The target was ribosome-binding factor A from Desulfovibrionaceae.

Target sequence: MKTSTSRRSVKMGDQIMREIATMLIEEIGDPRLEMVSISGVRMNKDNKIAEVMFTMAGDKEKIAAAVKALDKAKGYMRSKLSKRIRVRQIPELRFVHDNFLEEMVYGSSTERDMSDS

Starting minibinder, 94 residues: GQEEKKEALKEKLVSLQDIYYGQGVEAVAEKLEREADELIDEMVEAYGVSRERAREMYEKFASLLIIYMEDPASYRRNREKYKDDFEEVQRFLQ

Here is the predicted structure of the unmutated complex.
Amino acid sequence: MKTSTSRRSVKMGDQIMREIATMLIEEIGDPRLEMVSISGVRMNKDNKIAEVMFTMAGDKEKIAAAVKALDKAKGYMRSKLSKRIRVRQIPELRFVHDNFLEEMVYGSSTERDMSDS
Amino acid sequence: GQEEKKEALKEKLVSLQDIYYGQGVEAVAEKLEREADELIDEMVEAYGVSRERAREMYEKFASLLIIYMEDPASYRRNREKYKDDFEEVQRFLQ
Repeated sequence: MKTSTSRRSVKMGDQIMREIATMLIEEIGDPRLEMVSISGVRMNKDNKIAEVMFTMAGDKEKIAAAVKALDKAKGYMRSKLSKRIRVRQIPELRFVHDNFLEEMVYGSSTERDMSDS
Repeated sequence: GQEEKKEALKEKLVSLQDIYYGQGVEAVAEKLEREADELIDEMVEAYGVSRERAREMYEKFASLLIIYMEDPASYRRNREKYKDDFEEVQRFLQ
């Protein structure tokens, strides 16, 4: 039985995606993030965790550097989100590399996403 | 051997990611259409299946990839809609 309970989560995820994408373009000047695009945001059941999926051109070394930069920017991004979206609690941001094509072709990825820190 | 042929095919399929980042989804779609017969033949040889089966899997692969690349956020939001086809393609390419 699917309900419409995900409508709020979808709406919140879309707001977070737009705000983070804007911050990456306009406010965060870290060169490790120049090639990063946000490909999606998924909320957990209670909206306390936002899994922020990203794509980028680059090899594994560049992707790892981007993960580090995103993790370093988490506090800044959450602070900005608290001023820009109306929620009781800003979710924890967990950045994961979106490896769609590798996942489909090679099966389950053995590479950890950004969220395991 | 057949494992070498599978790996060569997989590398070609994964390389579509670089086309996407460099030239966009329309370039990927054009390449998938242009090279369909060649890639289907490679699937036949690598996996030892009929050409009809290989074409079916190739078409599912290409469709899912384009749907994702057109709007990754929408694909991820609606993942359950595509799950069966995704897993079928994934199992085939093992």

All structures and binding outcomes described here were computed, and none was measured in an experiment.

Round 1 made the substitution E7D in helix 1 of the binder, where E7 lay against target Y106 and formed a hydrogen bond with it. The modelled interaction was essentially unchanged, and the starting design remained the parent sequence. Aspartate, shorter by a methylene group, made no lasting contact with the target, suggesting that the original hydrogen bond contributed little.

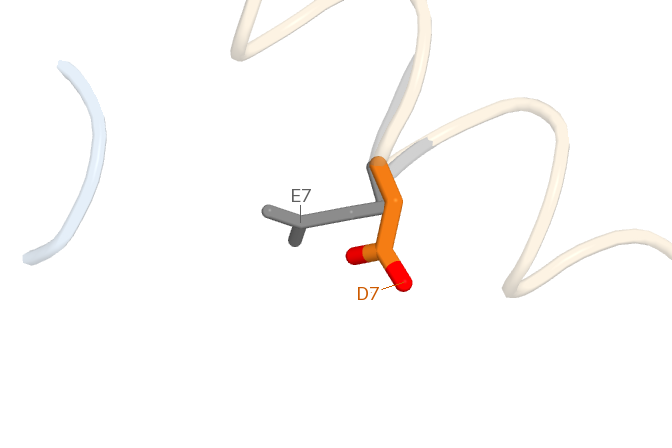
E7D, with the old binder superimposed on the new pose, the old side chain in gray and the new in orange; target residues, blue in other close-ups, were too distant to be drawn. Here and below, any dashes link polar atoms that lie close in one sampled model; only those that persist from model to model count as bonds in the text.

Round 2 replaced the same glutamate, the partner of target Y106, with serine (E7S). The modelled interaction became neither stronger nor weaker, and E7 was retained. S7 had no persistent contact with the target. Neither the reach nor the negative charge of glutamate therefore appeared necessary here.

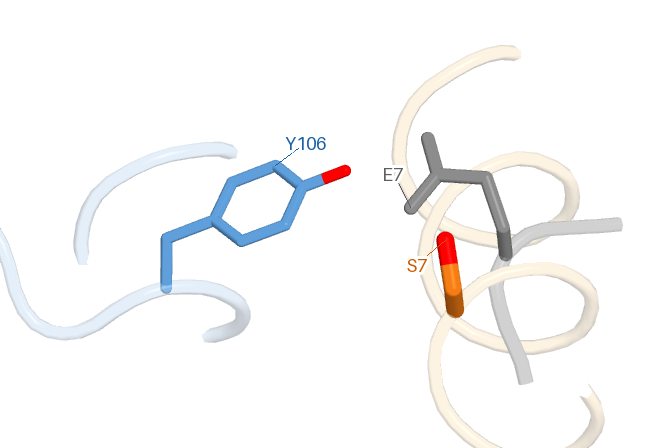
E7S, shown with target Y106.

In round 3, Q17M altered a helix 1 glutamine that only grazed target L101. The strength of the modelled interaction stayed about the same, and the substitution was set aside. M17 did settle against L101, a reasonable pairing of nonpolar side chains, but the added contact was presumably too modest to matter.

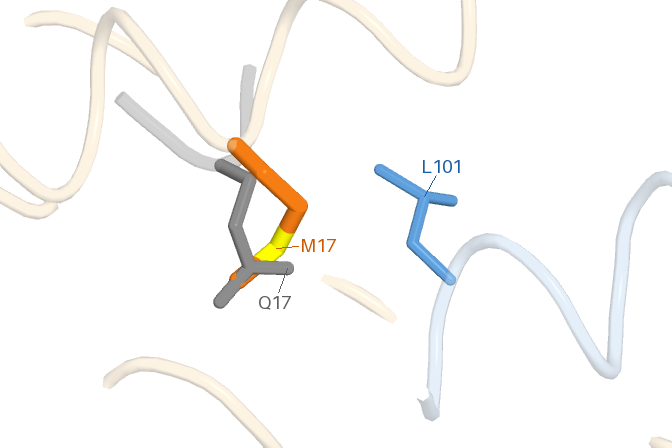
Q17M beside target L101.

Round 4 tested L64M in helix 3, where the binder's leucine rested on target M104. The modelled interaction held steady, and the parent sequence kept L64. The more flexible methionine only brushed target F100 and M104, which suggested that close packing at this position was not essential.

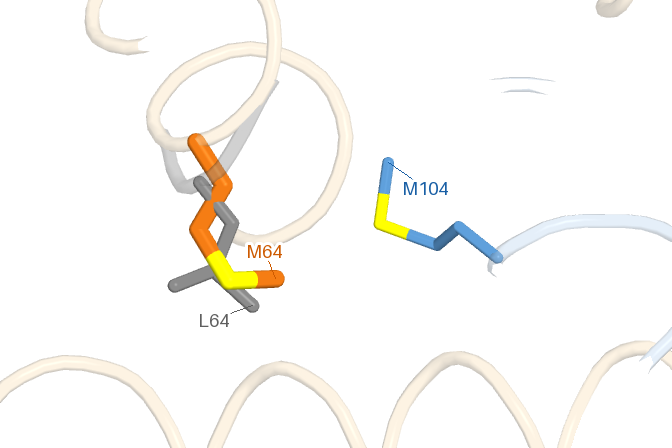
L64M, with M104 of the target.

Round 5 introduced K10L in helix 1, at a lysine lying against target V105 and Y106. There was no appreciable change in the modelled interaction, and K10 stayed. Leucine preserved both contacts, probably by standing in for the hydrocarbon portion of lysine. Elsewhere, binder Y21 gained a hydrogen bond to target H97 and binder R76 met target S39, while binder E7 lost its hold on Y106 and binder L13 parted from V105. These gains and losses may have cancelled.

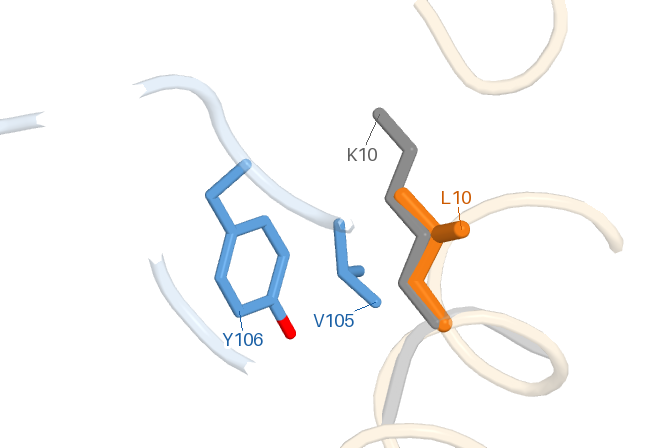
K10L with target V105 and Y106, the old binder superimposed on the new pose.

In round 6, L13I exchanged a helix 1 leucine in contact with target V105 for its β-branched isomer. The modelled interaction was comparable to that of the parent sequence, which was retained. I13 still touched V105, so either aliphatic shape seemed acceptable. Binder R79 also came against target E111 in a salt bridge, and binder V14 lost contact with target Y106, with no evident net effect.

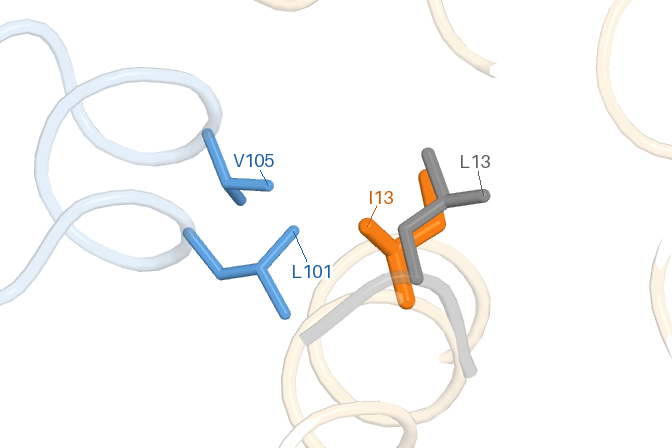
L13I near target L101 and V105.

Round 7 examined F61I in helix 3, where the phenylalanine contacted target L101 and M104. This left the modelled interaction at much the same strength and was not carried forward. The smaller isoleucine kept only the M104 contact. Binder R76 and R79 formed salt bridges with target E111, and R79 came against target R42. Meanwhile, binder Y21 lost its hydrogen bond to the backbone of target M56, and binder Q90 left target G107. The new charge pairs may have compensated for these losses.

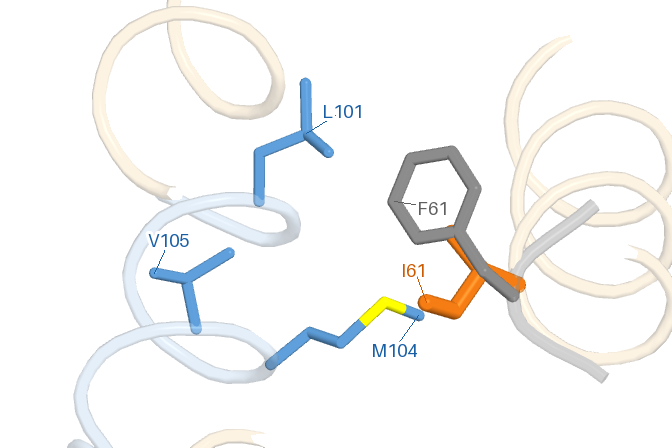
F61I, shown with target L101, V105 and M104.

Round 8 made Q90R in helix 4. The glutamine had touched target G107 and formed a hydrogen bond with the backbone of target E103. The modelled interaction was little affected, and Q90 was kept. Arginine maintained the contact with G107 but not the hydrogen bond, implying that this bond was not a major source of predicted affinity.

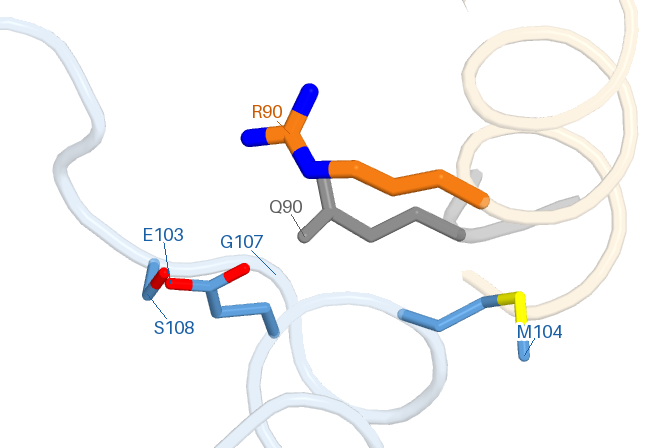
Q90R alongside target E103, M104, G107 and S108.

Round 9 tested R76Y in helix 4, where the arginine lay against target M53 and formed a salt bridge with target D98. The modelled interaction became stronger, and this variant became the parent sequence. Y76 kept the contact with M53, on a target strand, and both rested against and hydrogen-bonded to D98, in a loop. A rigid aromatic ring may have fitted this partly nonpolar surface better than a flexible, charged side chain, while its hydroxyl could still offer D98 a polar partner.

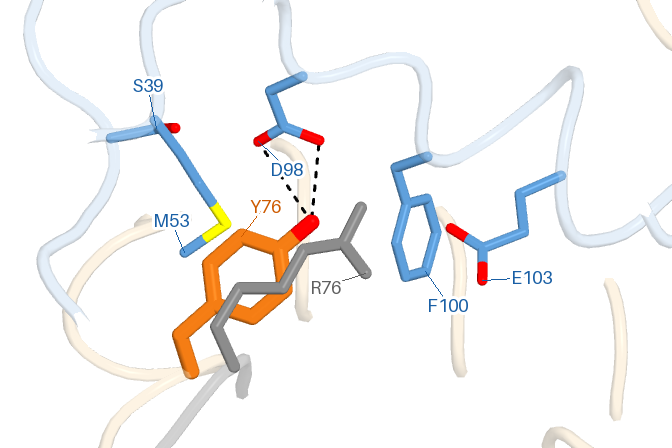
R76Y among target S39, M53, D98, F100 and E103.

In round 10, R79E reversed the charge of a helix 4 arginine that sat close to the likewise positive target R42. The result was a stronger modelled interaction, and E79 joined Y76 in the parent sequence. The glutamate formed a salt bridge with R42, so the likeliest explanation was that repulsion had given way to attraction. New contacts between binder Y76 and target S39, and between binder E80 and target T5, may also have contributed.

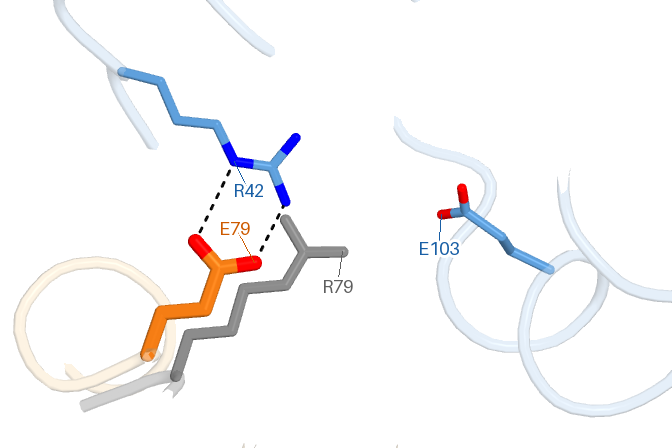
R79E, with target R42 and E103.

Round 11 added a hydroxyl, through F86Y, to a helix 4 ring that contacted target F100, E103 and M104. The modelled interaction roughly matched that of the parent sequence, and the substitution was not adopted. Y86 stayed against F100 and M104 and formed a hydrogen bond with the M104 backbone, but no longer touched E103. Binder Q90 also gained contact with M104. The new bond may only have repaid the cost of removing the hydroxyl from water.

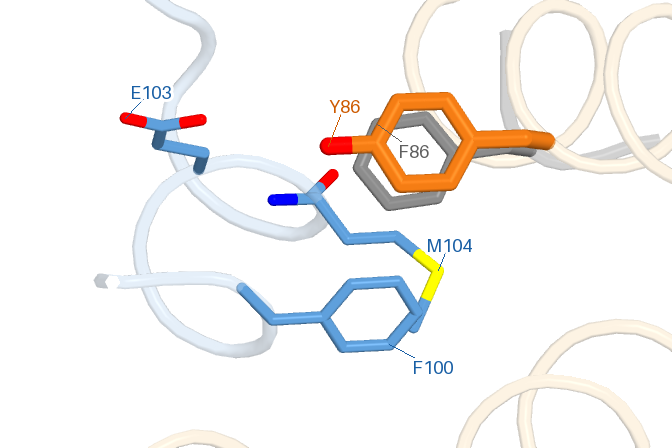
F86Y beside target F100, E103 and M104.

Round 12 introduced L93I near the binder's C terminus, where the helix 4 leucine touched target V105. The modelled interaction showed no clear shift, and L93 remained. Isoleucine made the same contact, and binder Q90 again came against target M104. As at binder position 13, V105 seemed to accept either branching pattern.

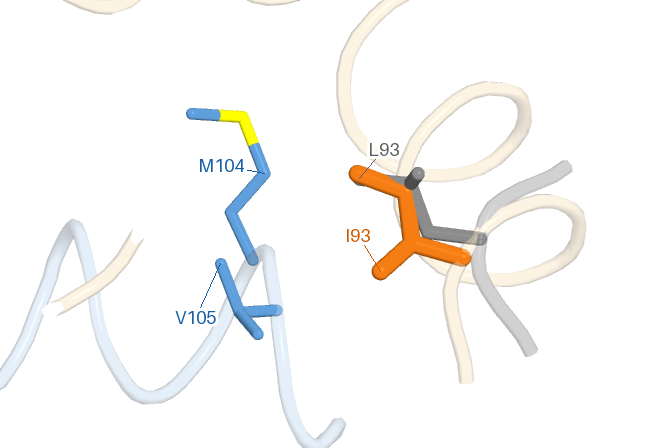
L93I, shown with target M104 and V105.

In round 13, Y76T replaced the helix 4 tyrosine, which in the parent sequence contacted target S39, R42, M53 and D98 and was hydrogen-bonded to D98. The modelled interaction became much weaker, and Y76 was retained. Threonine touched target G40 and M53 and formed a hydrogen bond with the S39 backbone, but lost R42 and D98. It was probably too short to span the distance from the strands to the D98 loop, and its local hydrogen bond did not appear to compensate.

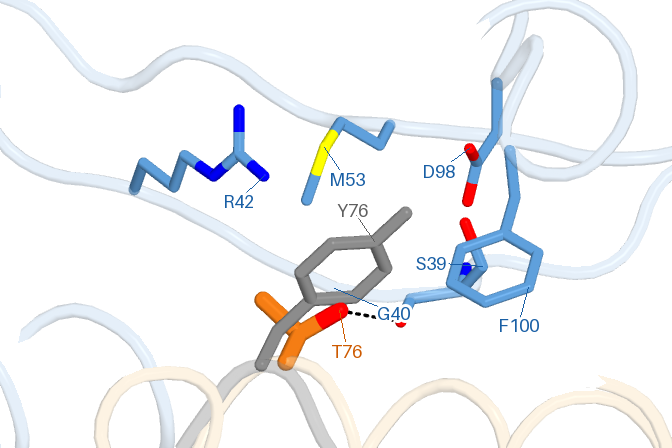
Y76T among target S39, G40, R42, M53, D98 and F100.

Round 14 made Y76R, exchanging the same tyrosine, with its contacts from target S39 across to D98, for the original arginine while E79 stayed in place. This weakened the modelled interaction and was not carried forward. R76 touched target S39 and M53 and formed salt bridges with target D98 and E103, but it also brought positive charge close to target R42. Binder E80 lost contact with target T5. Repulsion and the loss of ring packing plausibly outweighed the salt bridges, and the preference for tyrosine agreed with round 9.

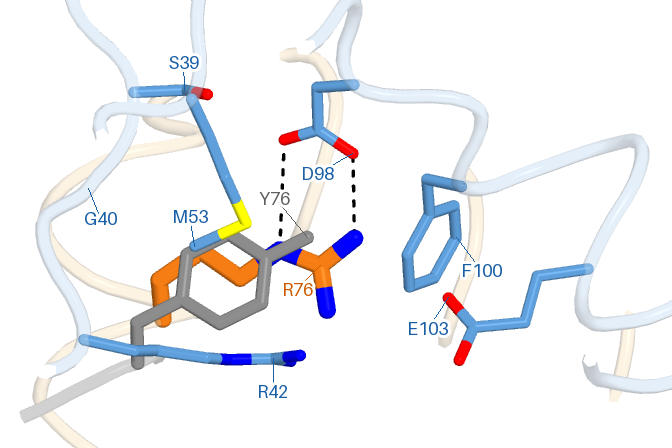
Y76R, with target residues including R42, M53, D98 and E103.

Round 15 tested L16Y at a helix 1 leucine that made only glancing contact with target L101. The modelled interaction was about as strong as before, and the parent sequence stood. The larger tyrosine likewise only skimmed L101, suggesting that this position was too peripheral for extra bulk to add useful packing.

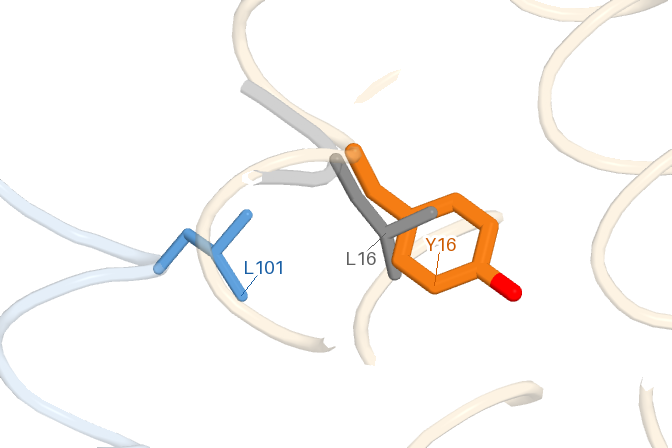
L16Y near target L101.

In round 16, P72V changed a proline at the beginning of helix 4 that rested against target S39. A much weaker modelled interaction resulted, and P72 was kept. Valine also rested against S39, so the contacts did not explain the loss. Proline restricts the backbone and often suits the first turn of a helix, and it may have helped to position the binder segment carrying A73 and Y76.

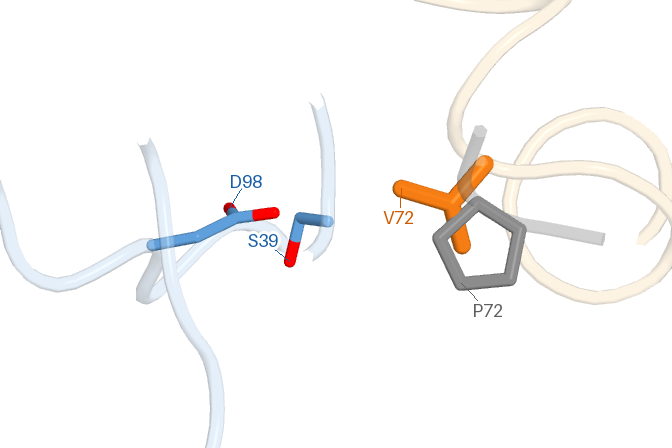
P72V, shown with target S39 and D98.

Round 17 made F86L, removing the helix 4 aromatic ring that lay against target F100, E103 and M104. The modelled interaction was largely unaltered, and F86 stayed in the parent sequence. Leucine touched only M104. Binder L65 and Q90 gained contacts with that same methionine, while binder E80 parted from target T5. Together with round 11, this suggested that several bulky side chains could serve here, perhaps because each still covered M104.

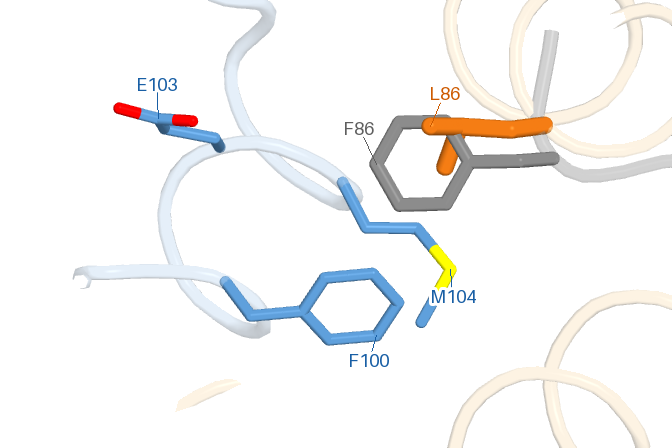
F86L alongside target F100, E103 and M104.

Round 18 examined L65M in helix 3, where the leucine contacted target F100 and L101. The modelled interaction remained at a similar level, and the substitution was not taken up. Methionine kept the L101 contact but lost F100. The loss may have been tolerated because binder Y68, Y75 and F86 also lay against that ring.

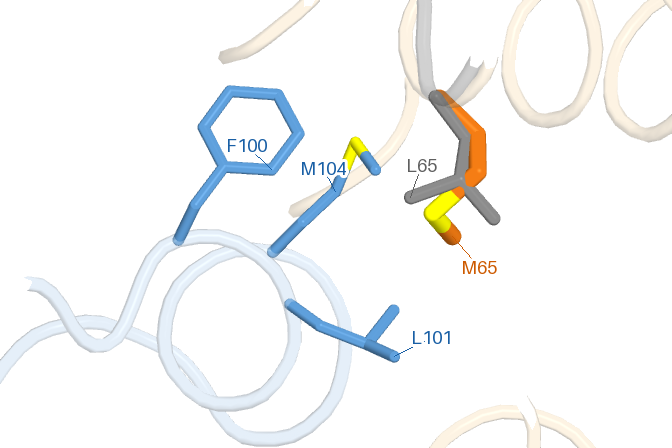
L65M beside target F100, L101 and M104.

In round 19, Y76S placed a serine where the helix 4 tyrosine had touched target S39, R42 and M53 and hydrogen-bonded to target D98. The modelled interaction weakened greatly, and the tyrosine was retained. S76 contacted only R42. Binder Y21 lost its hydrogen bond to the backbone of target M56, and binder A73 lost both its contact with target M17 and its backbone hydrogen bond with S39. As with threonine, a hydroxyl on a short side chain did not replace tyrosine, whose ring may also have helped to seat the surrounding interface.

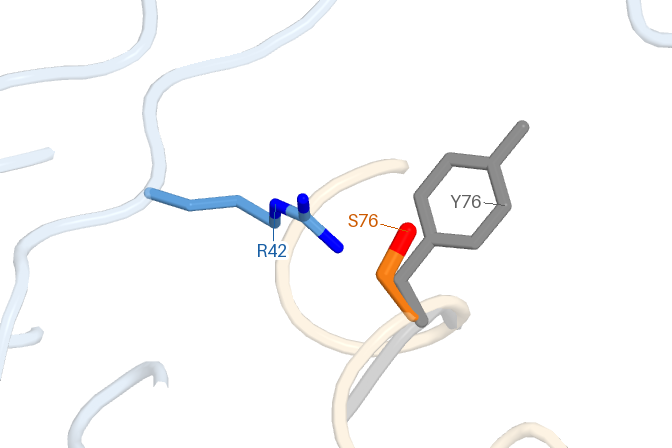
Y76S with target R42, the old binder superimposed on the new pose.

The best design overall carried R76Y and R79E. Its modelled interaction was much stronger than that of the starting design, and its interface was predicted with confidence.

Final sequence: GQEEKKEALKEKLVSLQDIYYGQGVEAVAEKLEREADELIDEMVEAYGVSRERAREMYEKFASLLIIYMEDPASYYRNEEKYKDDFEEVQRFLQ

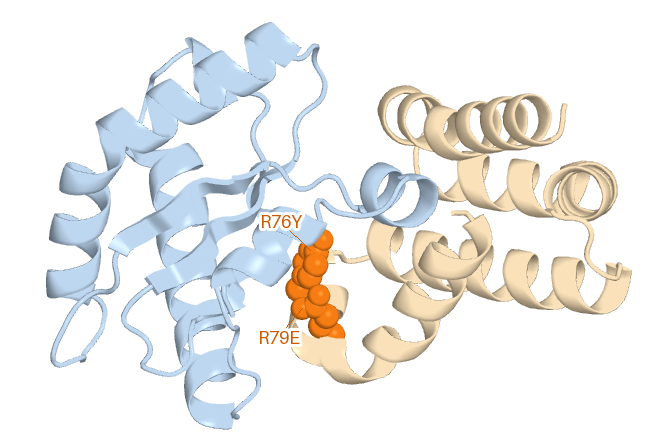
The whole final complex, with the target in pale blue, the binder in pale orange and the side chains introduced by R76Y and R79E as orange spheres.

Taken together, the predictions favored a binder whose helix 4 matched the shape and charge of the target surface formed by S39, R42, M53 and D98. At binder position 76 they favored tyrosine, a large, uncharged side chain able to lie across the strands and hydrogen-bond to D98. At position 79 they favored a negative charge opposite target R42, and at position 72 proline over valine. In the final model, binder A73 also formed a backbone hydrogen bond with target S39, binder R77 a salt bridge with target D14, and binder Y21 and Y68 hydrogen bonds with the target's M56 backbone and D98, respectively, although none of these positions was varied.

Much of the remaining interface covered the target helix bearing F100, L101, M104, V105 and Y106, through binder positions 10, 13, 14, 61, 64, 65, 75, 86, 89 and 93. Where tested, the predictions accepted various side chains with substantial nonpolar surface there, but none improved on the parent sequence, and the hydrogen bonds from binder E7 and Q90 appeared individually dispensable. The features to avoid, according to the predictions, were positive charge near target R42, short polar side chains at binder position 76, and replacement of binder P72, at least by valine.